Q: What surface does this 90-residue minibinder cover on its target, Streptomyces alpha-amylase?

The target, possibly one domain of the protein: MRTRRTTVATLTATALLGSGLALTASPAYAAPAPSCVKTRVYNTASDYTVQVRNACDRTVRVKIVMRLGRDSKCTTLRKGQYLYHRTTGLQTWKETVTC

The starting binder: SSGKLSAAEIKELAKQIKSVLRDRLKDALDDEAFDTYATQIATALSAFPDKADEVAEIAADKIKLDSGGKANQGDLDEVKDVIKKLAGLS

A model of the two together, with the target as the first chain:
Amino acid sequence: MRTRRTTVATLTATALLGSGLALTASPAYAAPAPSCVKTRVYNTASDYTVQVRNACDRTVRVKIVMRLGRDSKCTTLRKGQYLYHRTTGLQTWKETVTC
Amino acid sequence: SSGKLSAAEIKELAKQIKSVLRDRLKDALDDEAFDTYATQIATALSAFPDKADEVAEIAADKIKLDSGGKANQGDLDEVKDVIKKLAGLS
Repeated sequence: MRTRRTTVATLTATALLGSGLALTASPAYAAPAPSCVKTRVYNTASDYTVQVRNACDRTVRVKIVMRLGRDSKCTTLRKGQYLYHRTTGLQTWKETVTC
Repeated sequence: SSGKLSAAEIKELAKQIKSVLRDRLKDALDDEAFDTYATQIATALSAFPDKADEVAEIAADKIKLDSGGKANQGDLDEVKDVIKKLAGLS
């Protein structure tokens, strides 16, 4: 049954690596940002900008996680504030997470 | 520190990638974009030699966005395949 892999929910959640031990570096997996944190991407060949806006009714701390590149800093955003993260390569948005 | 290709090797790989991009995507992107993407892809393949599949997927996603959807999926799939093949040869 598909639901068998649910047992895996705790250990499979990317944690395939008992021997691979990326787990030792990542027990503090950052949670996805709430849906009221809005992420938008602006893309051209020479420029790539991730825009995050805090549309929540509270202050949040967020980080932009990138594929093939450096993440943004963990940043405190008050209600209505923006975070921009700009790259010039193939580094693209993976996820916006709380930190 | 990483096993990166030399600047000359990256330039040669980018030439090969540019040829494929131009051939497949000439109606979807500006000519200047081909040089830019080809250099970015070659550089990424050098920096992440064991992640050619991910480089190909990310490049295709970025090109699709830049083209405003004019790049059809069949051409993007061929571009991804060529990127992976060239990575295996470098």

A: It covers a patch of strands and loops: target N43 to A45, R67 and L68, and the stretch around L90. The patch offers hydrophobic side chains, backbone groups for hydrogen bonding and a positive charge, met mainly by binder helices 2 and 3. All structures here, and all gains, losses or ties in binding, are computed rather than measured.

Q: Binder Q40 hydrogen-bonds to the backbone of target A45 and T88, binder I58 touches target R67, L68, L90 and T92, and binder A59 meets target L90. Would a Q40H, I58A, A59V variant be preferred over the start?

A: No, the start is predicted to bind better. The variant has no reliable placement on the target, and no single replacement can be blamed.

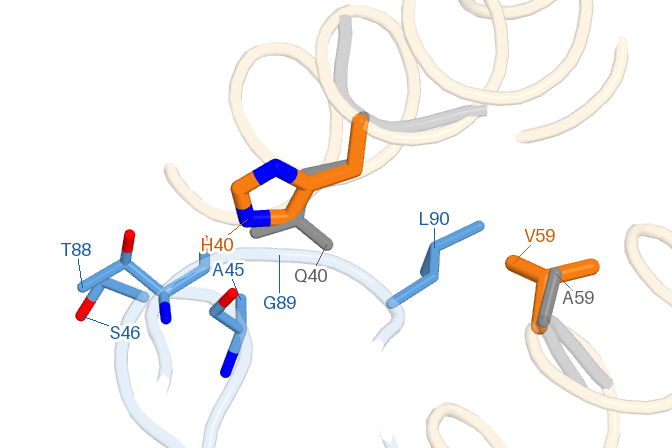
Q40H and A59V overlaid on the earlier pose near target A45, T88 and L90, with old side chains gray, new ones orange and target residues blue. Dashes in these pictures mark polar contacts in a single prediction; the description keeps to bonds found in a majority of the models.

Q: Binder I41 grazes target L90, binder K62 hydrogen-bonds with target N43 and T44, and binder L65 rests on target N43. Are I41Y, K62T and L65N a good idea?

A: A bad idea; predicted binding drops sharply. No dependable pose emerges, though losing the lysine's reach may contribute.

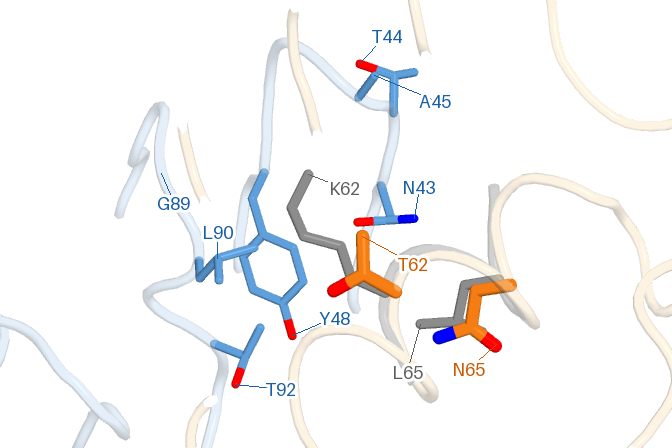
K62T and L65N overlaid on the earlier pose near target N43, T44 and L90.

Q: Binder D30, in a loop, has no lasting target contact, while binder Q40 bonds to the target backbone. Would you expect D30N with Q40F to loosen the hold?

A: Yes, the modelled hold loosens, and the pose is uncertain. Phenylalanine cannot make glutamine's side-chain hydrogen bonds, a plausible cause, though D30N may also matter.

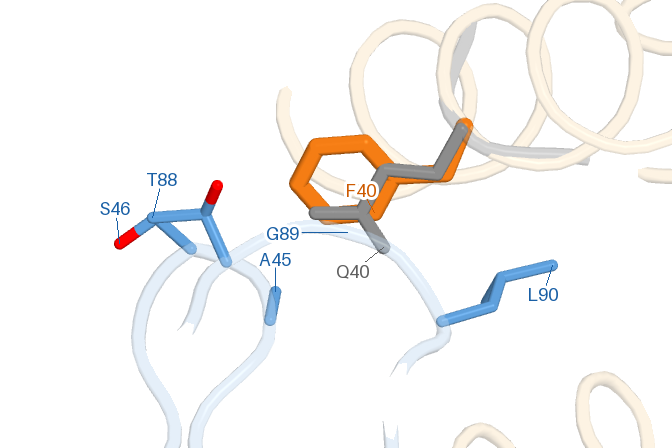
Q40F beside target A45, T88, G89 and L90.

Q: Binder A59, on helix 3, sits against target L90. After A59K, is binding more or less avid?

A: Far less avid, the prediction says, with no trustworthy pose. A long, charged side chain probably fits poorly where a methyl group meets leucine.

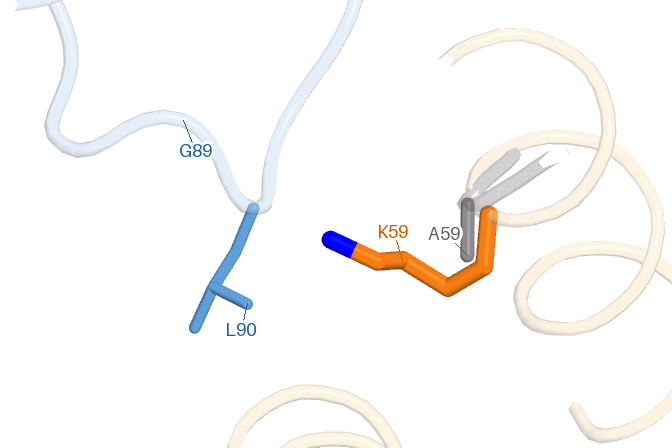
A59K beside target G89 and L90.

Q: Binder Y37 lies against target A45, and binder D61 forms a salt bridge with target R67. Would Y37S with D61E be preferred?

A: No, the start is predicted to bind far better. The new contacts are unclear. Glutamate keeps the charge while serine gives up a ring, so lost packing is a suspect, but this pair cannot establish that.

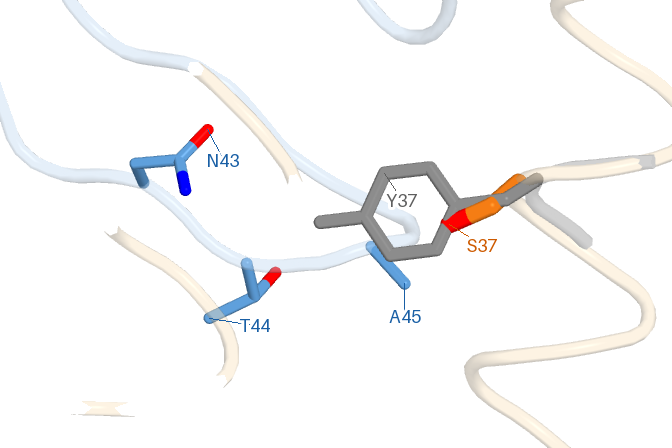
Y37S overlaid on the earlier pose near target N43, T44 and A45.

Q: Binder T36 touches target A45, and binder I58 lies against the target's L68 and L90 patch. T36I with I58V: good idea or bad?

A: Good idea; predicted affinity rises, and this becomes the running best. Binder I36 reaches target S46 as well as A45, and binder V58 keeps its neighbors and adds target Q91. Binder I41 and A44 also settle against target L90. The helices may sit more snugly, though neither replacement can be credited alone.

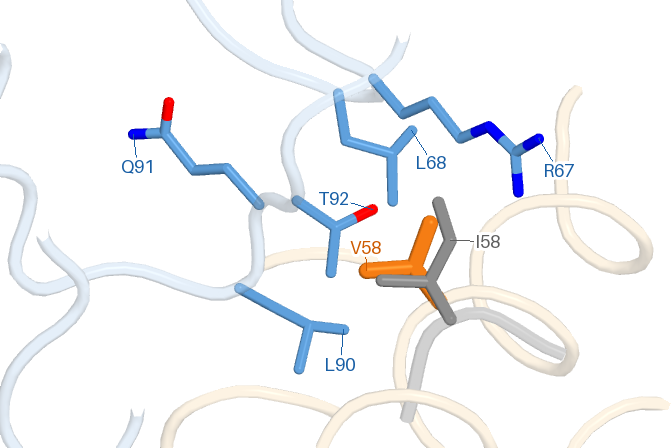
I58V among target R67, L68, L90, Q91 and T92.

Q: Binder V55 touches target L68. Would V55I loosen the hold?

A: Yes, it is expected to. Isoleucine still meets target L68, but binder F48 loses that contact and binder I41 leaves target L90. The extra carbon may crowd neighboring packing.

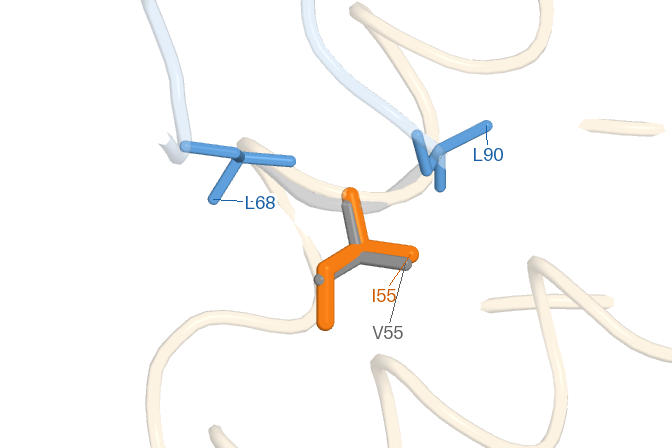
V55I near target L68 and L90.

Q: Binder K62 now hydrogen-bonds to target N43 and the T44 backbone, and touches target L90 and T92. After K62M, is binding more or less avid?

A: Less avid, by the prediction. Methionine lies against target Y48, L90, Q91 and T92, but only its backbone hydrogen bond to target N43 survives. Packing apparently cannot replace the polar tip.

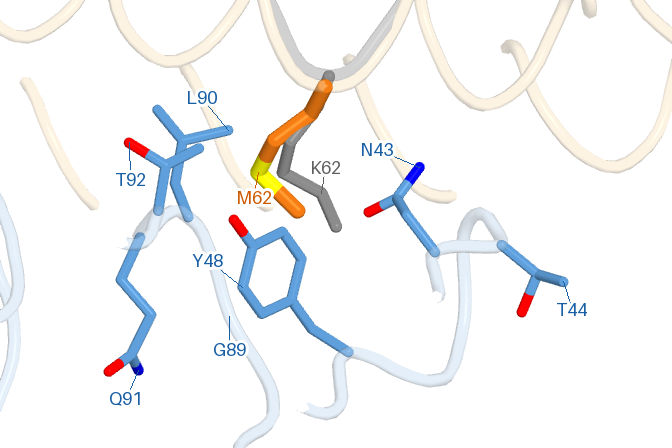
K62M among target N43, T44, Y48 and L90.

Q: Binder I36 covers target A45 and S46, and binder L65 touches target N43. Would I36H with L65I be preferred over the running best?

A: No, the running best is predicted to bind far better. With no settled pose, contacts cannot explain the loss or assign it to either replacement.

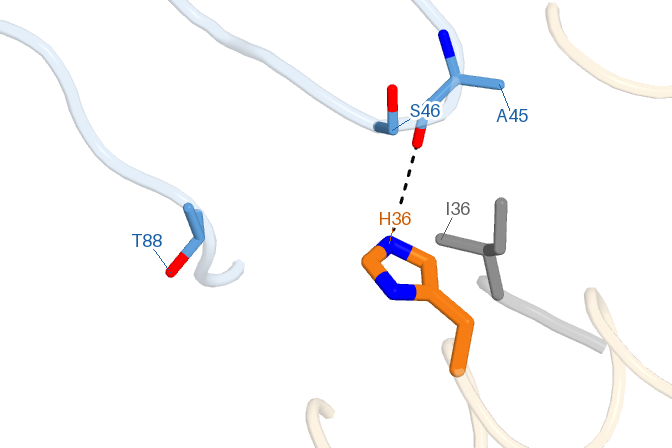
I36H near target A45, S46 and T88.

Q: Is K62R a good or bad idea for the binder lysine that bonds to target N43 and T44?

A: Good; computed affinity rises, and K62R joins the running best. Arginine keeps those bonds, adds others to the backbone of target A45, G89 and Q91, and rests against target Y48 and T92. Its broad guanidinium group probably ties both sides of the site together. Meanwhile, binder E54 replaces D61 as the salt-bridge partner of target R67.

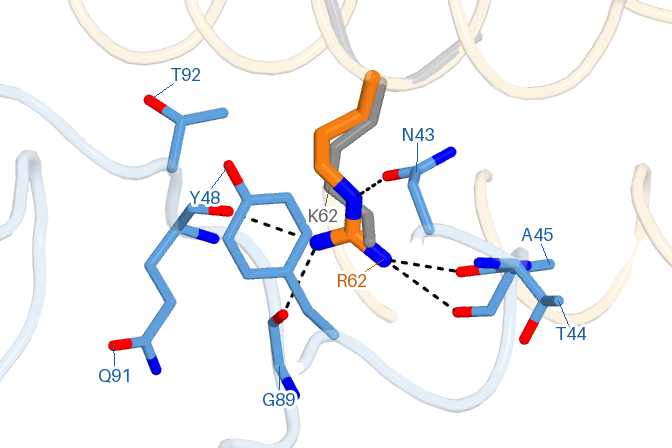
K62R among target N43, T44, A45, G89 and Q91.

Q: Binder F48, in a loop, touches target L68. Binder D66 touches target T44 and bonds to the backbone of target A45. Would F48Y with D66T loosen the hold?

A: No, the modelled hold is about unchanged, so neither is kept. The tyrosine adds a hydrogen bond to the backbone of target L68, the threonine bonds to target N43 instead, and binder D61 regains its salt bridge. Gains and losses may cancel.

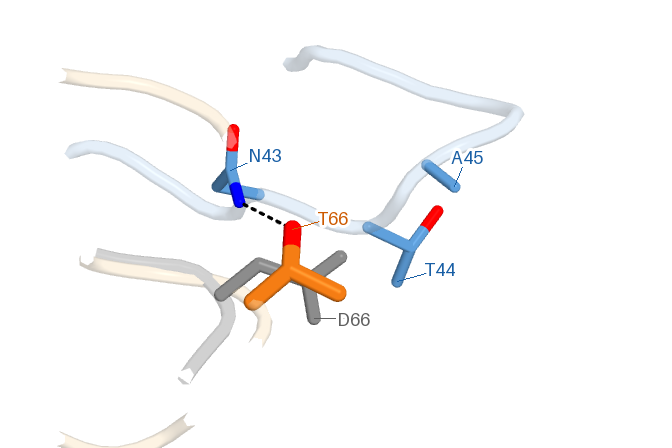
D66T beside target N43, T44 and A45.

Q: Binder I36 meets target A45 and S46, and binder L65 meets target N43. After I36Y with L65E, is binding more or less avid?

A: Far less avid, as modelled. Both keep those contacts, and the tyrosine adds a bond to the backbone of target G89. However, binder Y37 leaves target A45, and binder Q40 loses its bond to target A45 and contact with target G89. The ring may displace its helix 2 neighbors, though the glutamate could also hurt.

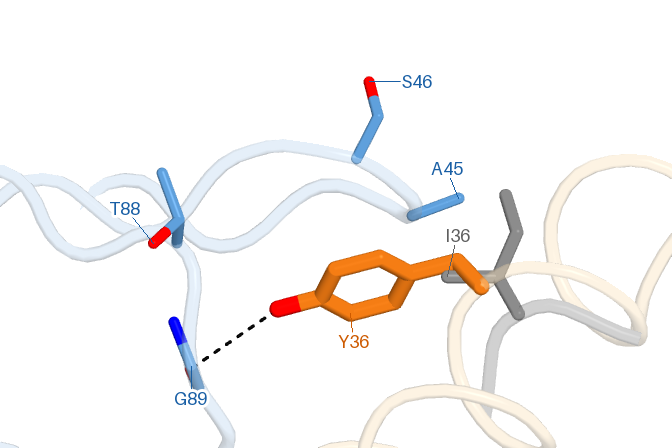
I36Y near target A45, S46 and G89.

Q: Binder D66 contacts target T44 and A45. Would the D66E variant be preferred?

A: No; neither it nor the running best is predicted to bind better, so aspartate stays. Glutamate keeps the bond to the backbone of target A45 and adds packing there, while binder R62 loses its own bond to that residue. It looks like an even trade.

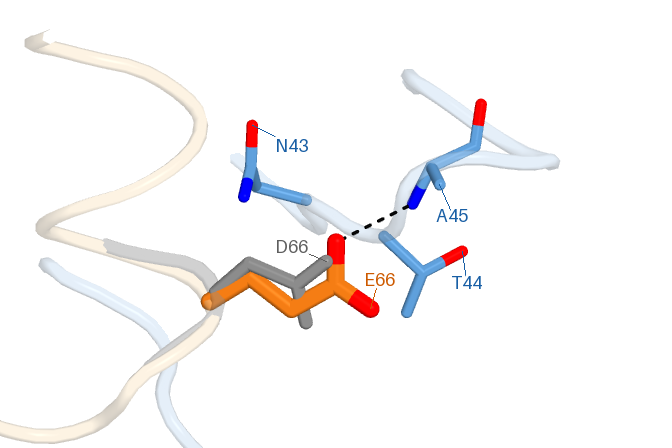
D66E near target N43, T44 and A45, with the old binder overlaid on the new pose.

Q: Binder Y37 rests on target A45. Is Y37S alone a good or bad idea?

A: Bad; predicted binding falls steeply. Serine makes no lasting contact, and binder R62 loses its backbone's bond to target N43 and its bond to target A45. The ring probably both covers the alanine and steadies the nearby polar network.

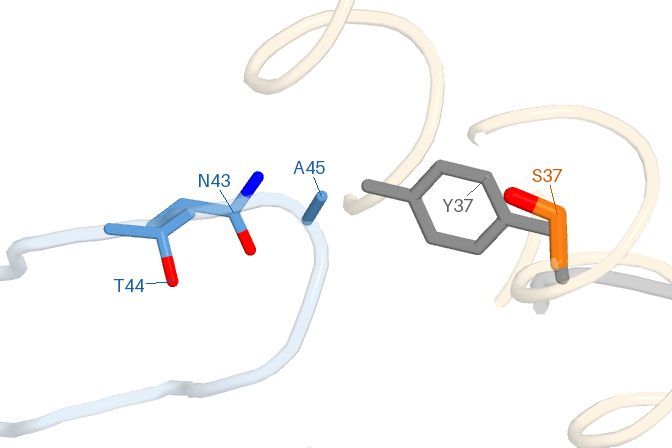
Y37S near target N43, T44 and A45.

Q: Binder Y37 touches target A45, and binder R62 bonds to the target backbone across the site. Would Y37F with R62K loosen the hold?

A: Yes, greatly, in the prediction. Phenylalanine still meets target A45, but lysine lacks the bonds to target T44, A45, G89 and Q91. Undoing K62R likely explains part of the drop. Its size hints that the tyrosine hydroxyl matters too, though the contacts do not show how.

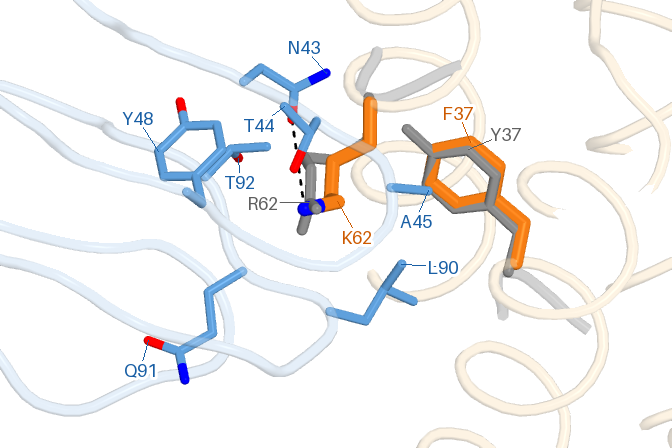
R62K and Y37F near target N43, T44, A45 and Q91.

Q: Binder F48 and E54 both touch target L68, and the glutamate pairs with target R67. After F48Y with E54R, is binding more or less avid?

A: Less avid, it is predicted. The tyrosine again bonds to the backbone of target L68, but binder R54 cannot form the salt bridge, which passes to binder D61. Since F48Y is tolerated alongside D66T, repulsion from target R67 is the likelier cause.

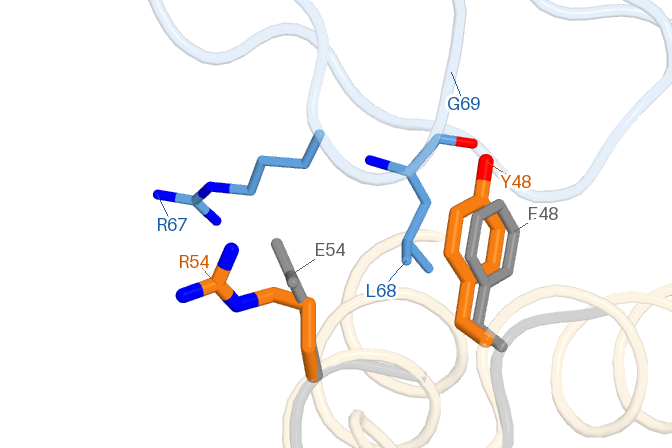
E54R and F48Y beside target R67, L68 and G69.

Q: Binder F48 touches target L68, binder L65 touches target N43, and binder D66 contacts target T44 and A45. Would F48Y, L65G and D66T together be preferred?

A: Yes, this variant is predicted to bind better, and all three are kept. The tyrosine bonds to the backbone of target L68, the glycine only brushes target N43, and the threonine bonds to target N43 while touching T44. Binder D61 regains its salt bridge, and binder Q40 loses its bond to target A45. Because the other two replacements together are neutral, L65G makes the difference in this setting. Removing the leucine may let helix 3 settle, but the contacts give no clear explanation.

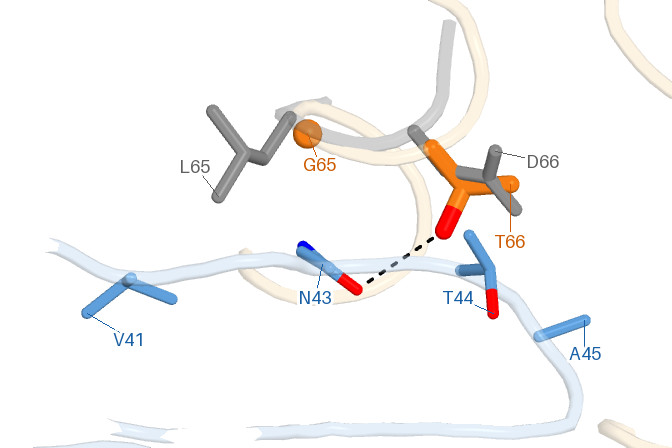
D66T and L65G near target V41, N43, T44 and A45.

Q: Which design is best overall?

A: That one, carrying T36I, F48Y, I58V, K62R, L65G and D66T. It is predicted to bind far better than the start, with a confidently modelled interface.

Its sequence: SSGKLSAAEIKELAKQIKSVLRDRLKDALDDEAFDIYATQIATALSAYPDKADEVAEVAADRIKGTSGGKANQGDLDEVKDVIKKLAGLS

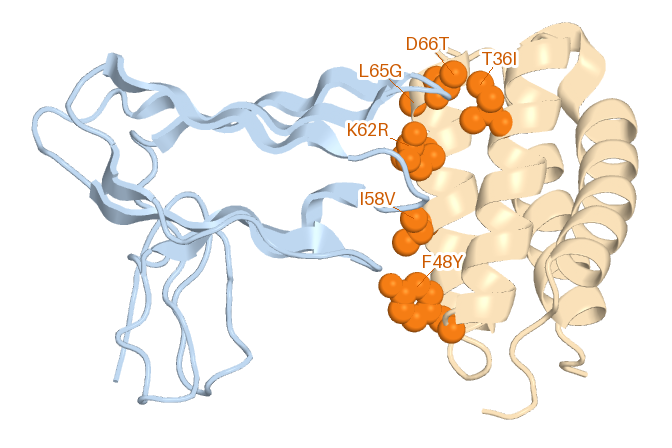
The whole final complex, with the target pale blue, the binder pale orange and side chains that differ from the start as orange spheres.

Q: What does this target want from a binder?

A: The predictions favor compact hydrophobic side chains against target L68 and L90, supplied by binder A44, V55, V58 and A59. Around target A45, they favor binder I36 and Y37, with binder Q40 retained beside target G89 and L90. Binder position 62 does best with arginine, which hydrogen-bonds to the target backbone on both sides of the site. An acidic residue at binder 54 or 61 pairs with target R67, and glycine at binder 65 is favored alongside tyrosine at 48 and threonine at 66.

They disfavor extra bulk at binder 55, lysine at 59, losing the ring at 37 and a nonpolar tip at 62. Rings at binder 36 or 40 and a positive charge at 54 also look risky, though that evidence comes only from combined replacements.